# Side-chain replacements in a minibinder for aspartate 1-decarboxylase

The target, aspartate 1-decarboxylase from Actinomycetota: MLRTMLTAKIHRATVTQADLHYVGSVTIDADLLEAADLLPGEQVTIVDINNGARLETYAIAGPAGSGVIGINGAAARLVQPGDLVIIIAYGMMDDAEARRHVPRVLFVDAENRIIGRGHDPAEALPDDPSSLRGDLAVPGNPVTAAARRGTPTHQAPVALPASRTVVAPR

The starting binder, 86 residues long: GKIKKSYGEVGRNPELAKLMREAFEALFEVMEEEGLDIENMRIFFDELEISDDYKEFTYRVEINGKTYRIYIRFEDGEVSYEIEEQ

Predicted structure:
């Protein structure tokens, strides 16, 4: 029996650029690809934390050590520079391989530098109070108990008639 | 009075990230209204500047070898913009 298993996750990476003229793809710092054991051309799923968008595309390598996460093609109108994303890869393997498989989970900082690694799909970075474990935490973990406060869920209008305001040149 | 935040800082703050989404939607409306070639552009978010009276998102946009800075300002419930060619 073949099973589709999580093979890699890059958790809460920051999108650094959007490139509308390229074919639909995601550019990923080659150091992140290597650490996640992802090949150029491999299919990935991107989940945008800021807007809930989910898309599937393929990875291309960006300059090693650059921290680049570039959204290419039409998806760049949906997933924007500055957004937090989760980059997820799945692989098909036989039952015996799946039972011994260990996924690669990477945690990154605001510059997309690796600051932690894990092997548990439910794992969260312990020193990030905004990141919660996917499984039920043991009682008495106050950092992971940070709840979203009730704020209005409506969005302010964006499409006002444009008015030009002259800002002093820099 | 002014505070500047980088793109990674803004994305990690849920309230500011929500406003950043609105700024990005406005950015596309501005670029279309100004007749910029959307198909040949690369977009970078530079910073968010916070003042007592306003919040201003600055984007750098590269189109056909030219670079523009586009400012999207939220002030008193209004959205305005400015474009500078670099």
């Amino acid at each position: 029996m073949l099973r589709t298993m999580l093979t890699a996750k890059i958790h809460r990476a920051t999108v650094t650029q959007a490139d509308l003229h390229y074919v639909g793809s995601v550019t990923i710092d080659a150091d992140l690809l290597e650490a996640a054991d992802l090949l150029p051309g491999e299919q990935v799923t991107i989940v945008d934390i800021n807007n809930g968008a989910r898309l599937e595309t393929y990875a291309i390598a960006g300059p090693a050590g650059s921290g680049v996460i570039g959204i290419n093609g039409a998806a760049a109108r949906l997933v924007q520079p500055g957004d937090l994303v989760i980059i997820i890869a799945y692989g098909m393997m036989d039952d015996a391989e799946a039972r011994r498989h260990v996924p690669r989970v990477l945690f990154v900082d605001a510059e997309n530098r690796i600051i932690g690694r894990g092997h548990d799909p439910a794992e969260a970075l312990p020193d990030d109070p905004s990141s919660l474990r996917g499984d039920l935490a043991v009682p008495g973990n106050p950092v992971t108990a940070a709840a979203r406060r009730g704020t209005p869920t409506h969005q302010a209008p964006v499409a006002l008639p444009a008015s030009r305001t002259v800002v002093a040149p820099r | 009075g002014k505070i500047k935040k980088s793109y990674g800082e803004v994305g990690r703050n849920p309230e500011l990230a929500k406003l950043m989404r609105e700024a990005f939607e406005a950015l596309f409306e501005v670029m279309e209204e100004e007749g910029l070639d959307i198909e040949n552009m690369r977009i970078f978010f530079d910073e968010l500047e916070i003042s007592d009276d306003y919040k201003e998102f600055t984007y750098r946009v590269e189109i056909n070898g030219k670079t523009y800075r586009i400012y999207i300002r939220f002030e008193d419930g209004e959205v305005s913009y400015e474009i500078e060619e670099q």

The site includes a target strand and loop running from Arg12 to His21, a helix and turn from Ala76 to Leu84, smaller patches around Asn50 and Asp109, and the C-terminal tail. The binder meets it mainly with two helices and its second strand. Nothing here is tested at the bench: all structures and effects on binding are computed predictions.

Each trial makes one replacement in the reference, meaning the best design so far. Replaced residues always belong to the binder.

## Trial 1: valine in place of Phe24

Is valine in place of Phe24 predicted to strengthen or weaken binding to the target?

Result: It is predicted to weaken binding, so Phe24 stays.

From the binder's second helix, the phenyl ring rests against the target's Arg77, Gln80 and Pro81. The valine variant cannot be placed reliably on the target, so its contacts are unknown. A short, branched side chain probably cannot cover the surface that an aromatic ring spans.

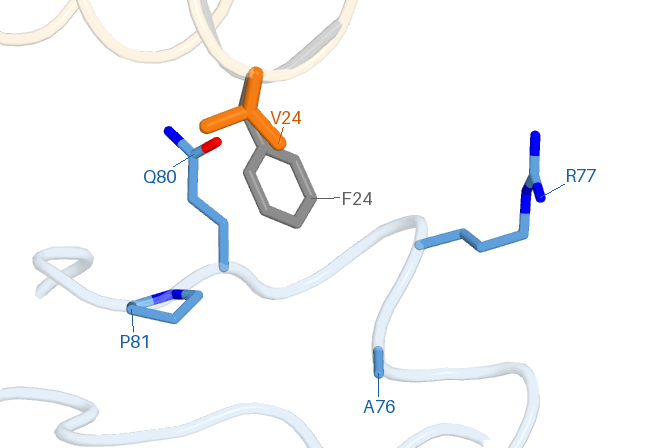
Valine (orange) in place of Phe24 (gray), with the variant laid onto the earlier pose and target residues Ala76, Arg77, Gln80 and Pro81 in blue. Each close-up shows one of several predicted models, with close polar atoms joined by dashes; a bond that most other predictions lack is treated as absent in the text.

## Trial 2: valine in place of Phe44

Is the variant with valine in place of Phe44 predicted to be the better binder?

Result: No, it is predicted to be comparable, and the reference stands.

Phe44, on the second strand, lies against the target's Gln17. Valine only grazes target Thr16 and Gln17, and the binder shifts. This ring may contribute little, or valine's preference for strands may offset the lost contact.

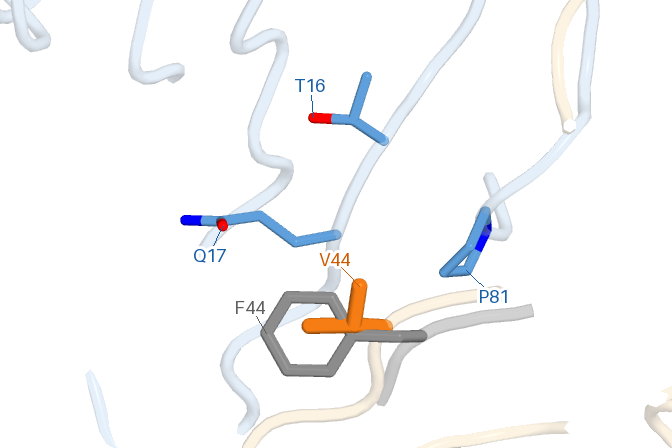
Valine in place of Phe44, with target Thr16, Gln17 and Pro81.

## Trial 3: serine in place of Met41

What impact does serine in place of Met41 have on predicted binding strength?

Result: Predicted binding strength increases, and the Ser41 variant becomes the reference.

Met41, in a loop, makes a backbone-to-backbone hydrogen bond with the target's Leu20 and also leans on that residue. Serine keeps the bond and gives up the packing, and the pose changes. The contacts alone do not explain the gain, though a small polar residue may let the loop settle more comfortably.

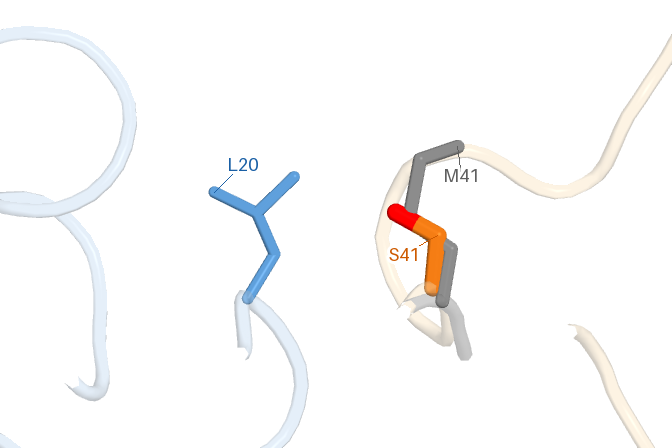
Serine in place of Met41 beside target Leu20, with the earlier binder laid onto the variant's pose.

## Trial 4: valine in place of Arg12

In the model, does valine in place of the binder's Arg12 tighten or loosen the complex?

Result: It loosens the modelled complex greatly, so the arginine is kept.

This first-helix arginine donates hydrogen bonds to the backbone of the target's Arg12, Val108 and Asp109, and lies against target Leu84 and Ala110. With valine, no dependable pose emerges. Valine's side chain cannot form such bonds, which seem to outweigh any repulsion between the two nearby arginines.

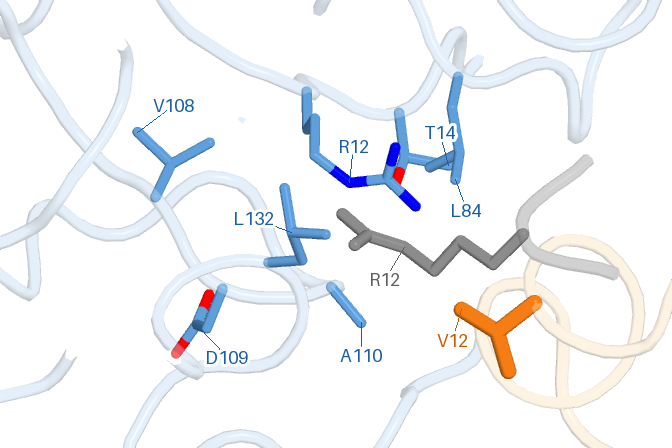
Valine in place of binder Arg12, with target Arg12, Thr14, Leu84, Val108, Asp109, Ala110 and Leu132.

## Trial 5: methionine in place of Gly8

What binding outcome is expected from methionine in place of Gly8?

Result: Predicted binding is likely impaired relative to the reference, which keeps Gly8.

Gly8, in the first helix, only brushes the target's Thr14 and Ala110. Methionine presses against target Ala110 and Glu111, but the binder moves and its Arg21 loses a salt bridge with target Asp83. The added bulk appears to gain local contact at the expense of the wider fit.

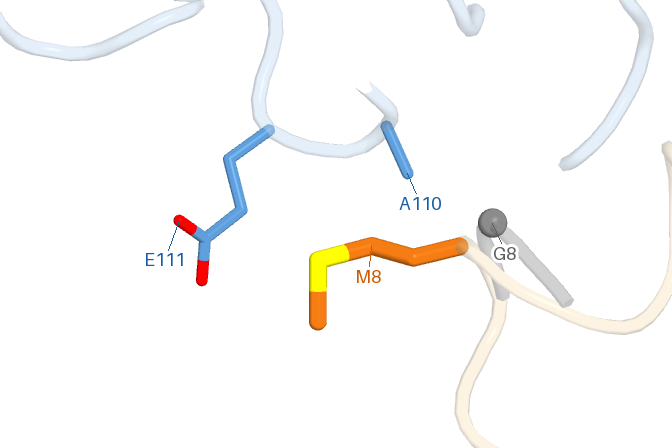
Methionine in place of Gly8 near target Ala110 and Glu111, with the earlier binder laid onto the variant's pose.

## Trial 6: aspartate in place of Ala17

Is aspartate in place of Ala17 predicted to strengthen or weaken binding?

Result: It is predicted to weaken binding severely, and Ala17 remains.

Ala17, in the second helix, makes only faint contact with the target's Asn50, and the aspartate variant's position on the target is uncertain. So light a contact hardly explains the loss. A carboxylate may be hard to accommodate here, particularly with the target's acidic Asp83 nearby.

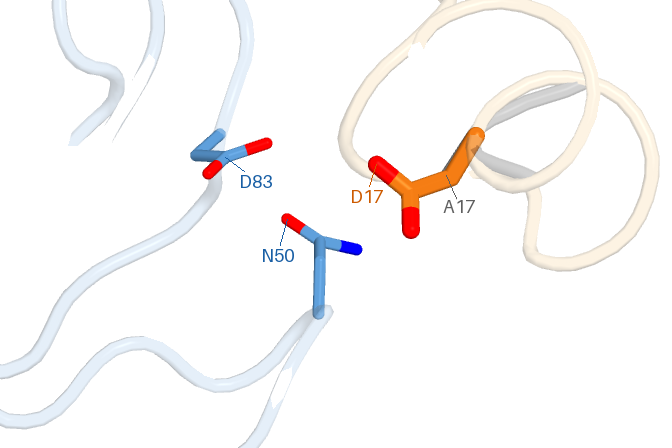
Aspartate in place of Ala17, laid onto the earlier pose, with target Asn50 and Asp83.

## Trial 7: aspartate in place of Phe28

Is the variant with aspartate in place of Phe28 predicted to be the better binder?

Result: No, it is predicted to be far worse and is set aside.

Phe28 extends from the second helix onto the target's Leu20 and Arg77. Aspartate might seem a good partner for that arginine, yet the model finds no convincing arrangement for the variant. The patch probably needs a broad nonpolar face against the leucine and the arginine's hydrocarbon stem.

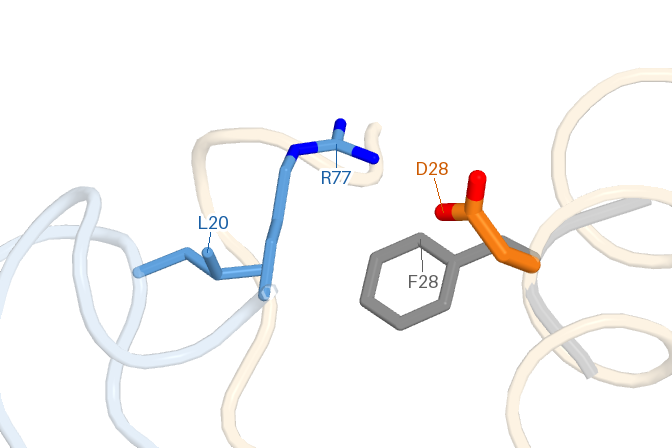
Aspartate in place of Phe28, laid onto the earlier pose, with target Leu20 and Arg77.

## Trial 8: tyrosine in place of Phe24

How does tyrosine in place of Phe24 affect computed binding strength?

Result: Computed binding strength increases, and Tyr24 joins Ser41 in the reference.

Tyrosine preserves the ring's contacts with the target's Arg77, Gln80 and Pro81 and adds a hydrogen bond to the backbone of target Ala76. As the pose adjusts, binder Met20 also gains a backbone hydrogen bond to target Gln80. Taken with the valine trial, this suggests that the ring provides the fit and the hydroxyl helps secure it.

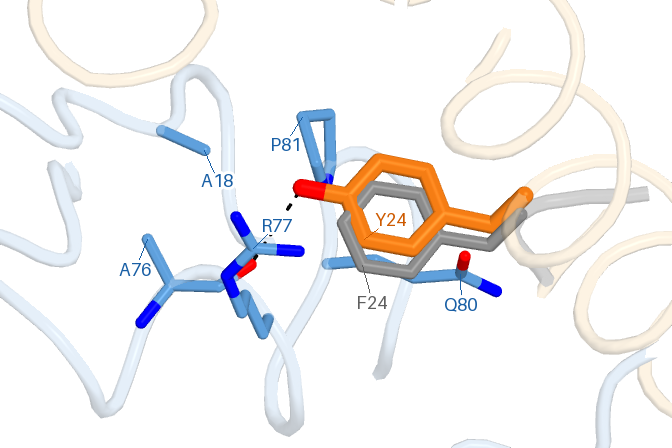
Tyrosine in place of Phe24, with target Ala18, Ala76, Arg77, Gln80 and Pro81.

## Trial 9: proline in place of Tyr7

In the model, does proline in place of Tyr7 tighten or loosen the complex?

Result: It tightens the modelled complex greatly, and Pro7 is carried forward.

Tyr7, in the first helix, sits against the target's Thr14 and Thr16. Proline merely skims target Thr14 and Gly82, and the binder repositions. These lighter contacts do not account for so large a gain. Removing the bulky ring may allow better seating, or proline's rigidity may steady this part of the binder.

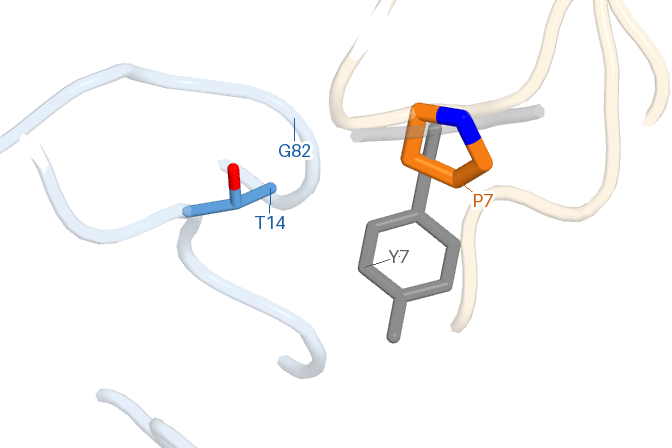
Proline in place of Tyr7 near target Thr14 and Gly82, with the earlier binder laid onto the variant's pose.

## Trial 10: aspartate in place of Glu29

What is the expected outcome of aspartate in place of Glu29?

Result: Binding is expected to be comparable to that of the reference, so Glu29 stays.

Glu29, in the second helix, rests on Leu160 in the target's tail. The shorter aspartate keeps the charge but just reaches target Arg164 and Val166. The precise contact with the tail seems to matter little here.

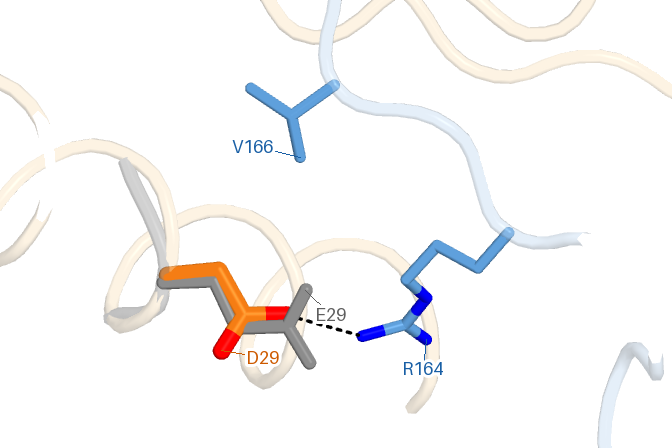
Aspartate in place of Glu29 near target Arg164 and Val166, with the earlier binder laid onto the variant's pose.

## Trial 11: valine in place of Ile83

Is valine in place of Ile83 predicted to strengthen or weaken binding?

Result: Neither; predicted binding stays about the same, and Ile83 is retained.

On the fifth strand, Ile83 makes glancing contact with the target's Val167. Valine, one carbon smaller, has no lasting contact with the target. So marginal an interaction is apparently dispensable.

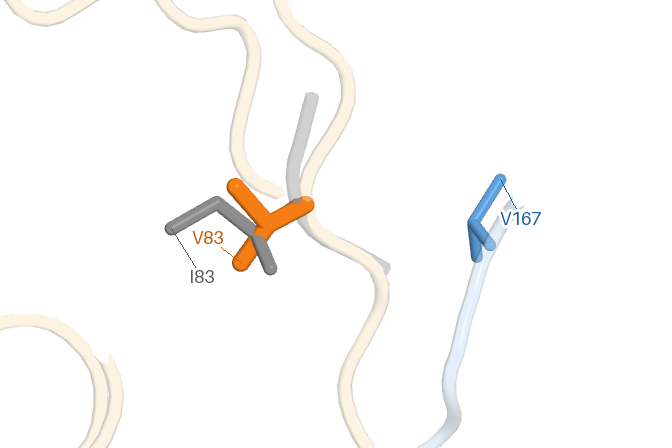
Valine in place of Ile83, with target Val167.

## Trial 12: serine in place of Met20

Is serine in place of Met20 predicted to make a better binder?

Result: No, the two are predicted to be comparable, and Met20 stays.

Met20, in the second helix, covers the target's Gly82 and bonds through its backbone to target Gln80. Serine keeps that hydrogen bond and adds another to the same glutamine, while binder Phe45 comes to rest on target Gly82. These gains may balance the loss of methionine's packing.

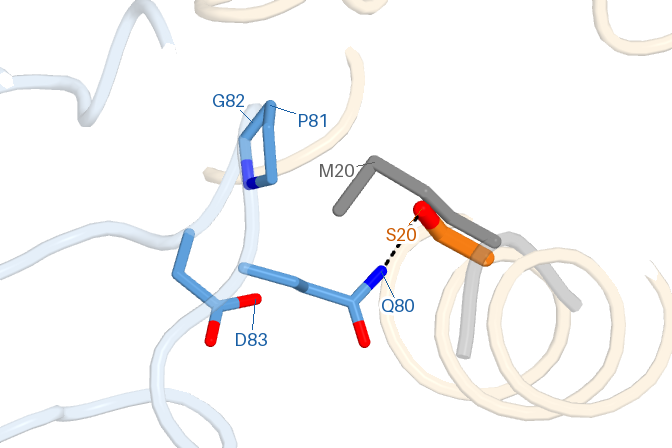
Serine in place of Met20, with target Gln80, Pro81, Gly82 and Asp83.

## Trial 13: histidine in place of Ala26

What does histidine in place of Ala26 do to predicted binding strength?

Result: Predicted strength is essentially unaffected, and the reference keeps Ala26.

This second-helix alanine scarcely meets the target's Leu160. With histidine the pose moves, but the larger side chain finds no consistent partner, which suggests a peripheral position.

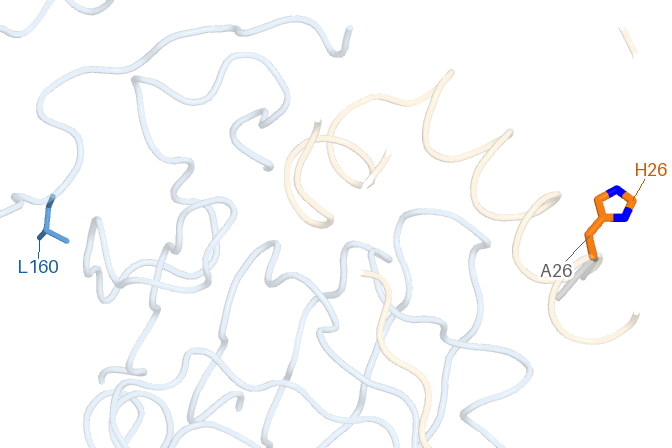
Histidine in place of Ala26, with target Leu160.

## Trial 14: proline in place of Glu39

Does proline in place of Glu39 tighten or loosen the modelled complex?

Result: Neither; the modelled complex is about as tight as before, and Glu39 remains.

The loop residue Glu39 lightly touches the target's Leu20 and His21. Proline forms a backbone-to-backbone hydrogen bond with that histidine. The bond brings no evident benefit, perhaps because it only replaces one with water.

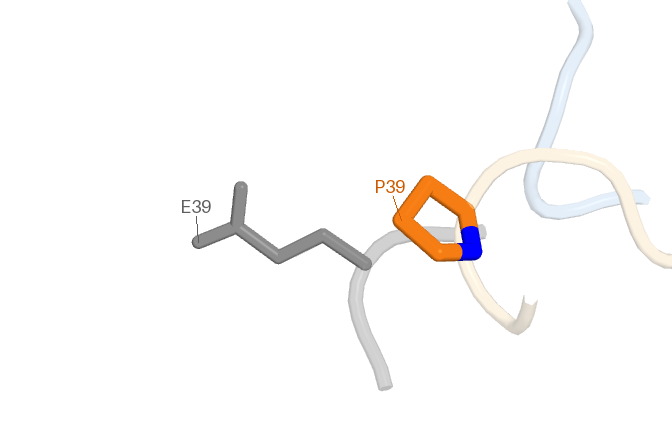
Proline in place of Glu39, with no target residue close enough to be drawn.

## Trial 15: threonine in place of Lys18

How is threonine in place of Lys18 expected to compare with the reference?

Result: Predicted binding is likely comparable, so Lys18 is kept.

Neither residue holds a persistent contact with the target from this second-helix position, which probably explains why losing the positive charge matters so little.

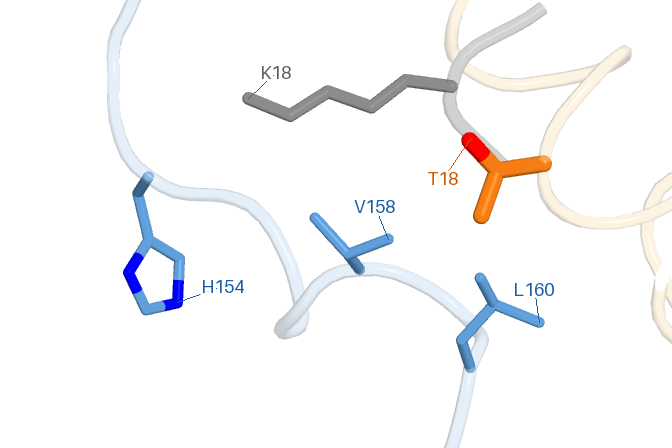
Threonine in place of Lys18, with target His154, Val158 and Leu160.

## The resulting design

The best design overall has proline in place of Tyr7, tyrosine in place of Phe24 and serine in place of Met41. It is predicted to bind far better than the start, and its interface is modelled with confidence.

Its sequence: GKIKKSPGEVGRNPELAKLMREAYEALFEVMEEEGLDIENSRIFFDELEISDDYKEFTYRVEINGKTYRIYIRFEDGEVSYEIEEQ

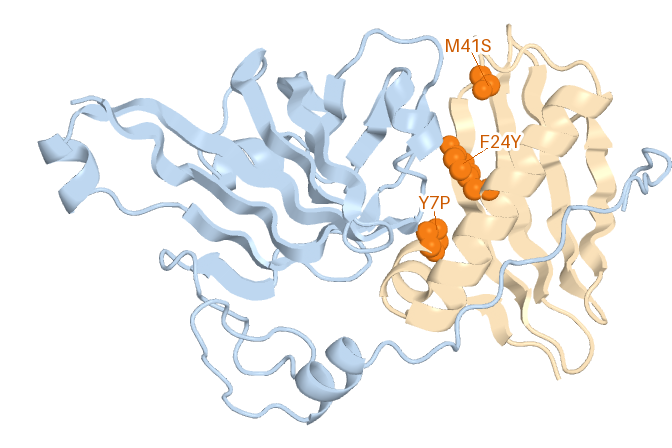
The whole final complex, with the target pale blue, the binder pale orange and the side chains that differ from the start as orange spheres.

## What this target wants from a binder

The predictions favor aromatic rings at binder positions 24 and 28, against the surface formed by target Leu20, Arg77, Gln80 and Pro81. Tyrosine does best of the residues tried at 24, where it also bonds to the backbone of target Ala76. At binder position 12 they favor arginine, whose long side chain reaches target backbone groups.

Backbone hydrogen bonds from binder positions 41 and 43 to target Leu20 and Ala18 appear in both the starting and final designs, as do salt bridges from binder Arg42 and Glu34 to target Asp19 and Arg164, though no trial isolates their worth. Serine is preferred to methionine at binder position 41, and proline to tyrosine at 7, so more contact is not always better. The replacements tried at binder positions 18, 20, 26, 29, 39, 44 and 83 make little predicted difference.

The predictions argue against adding bulk at binder Gly8, placing an acid at 17 or 28, and cutting the side chain at 12 or 24 down to valine.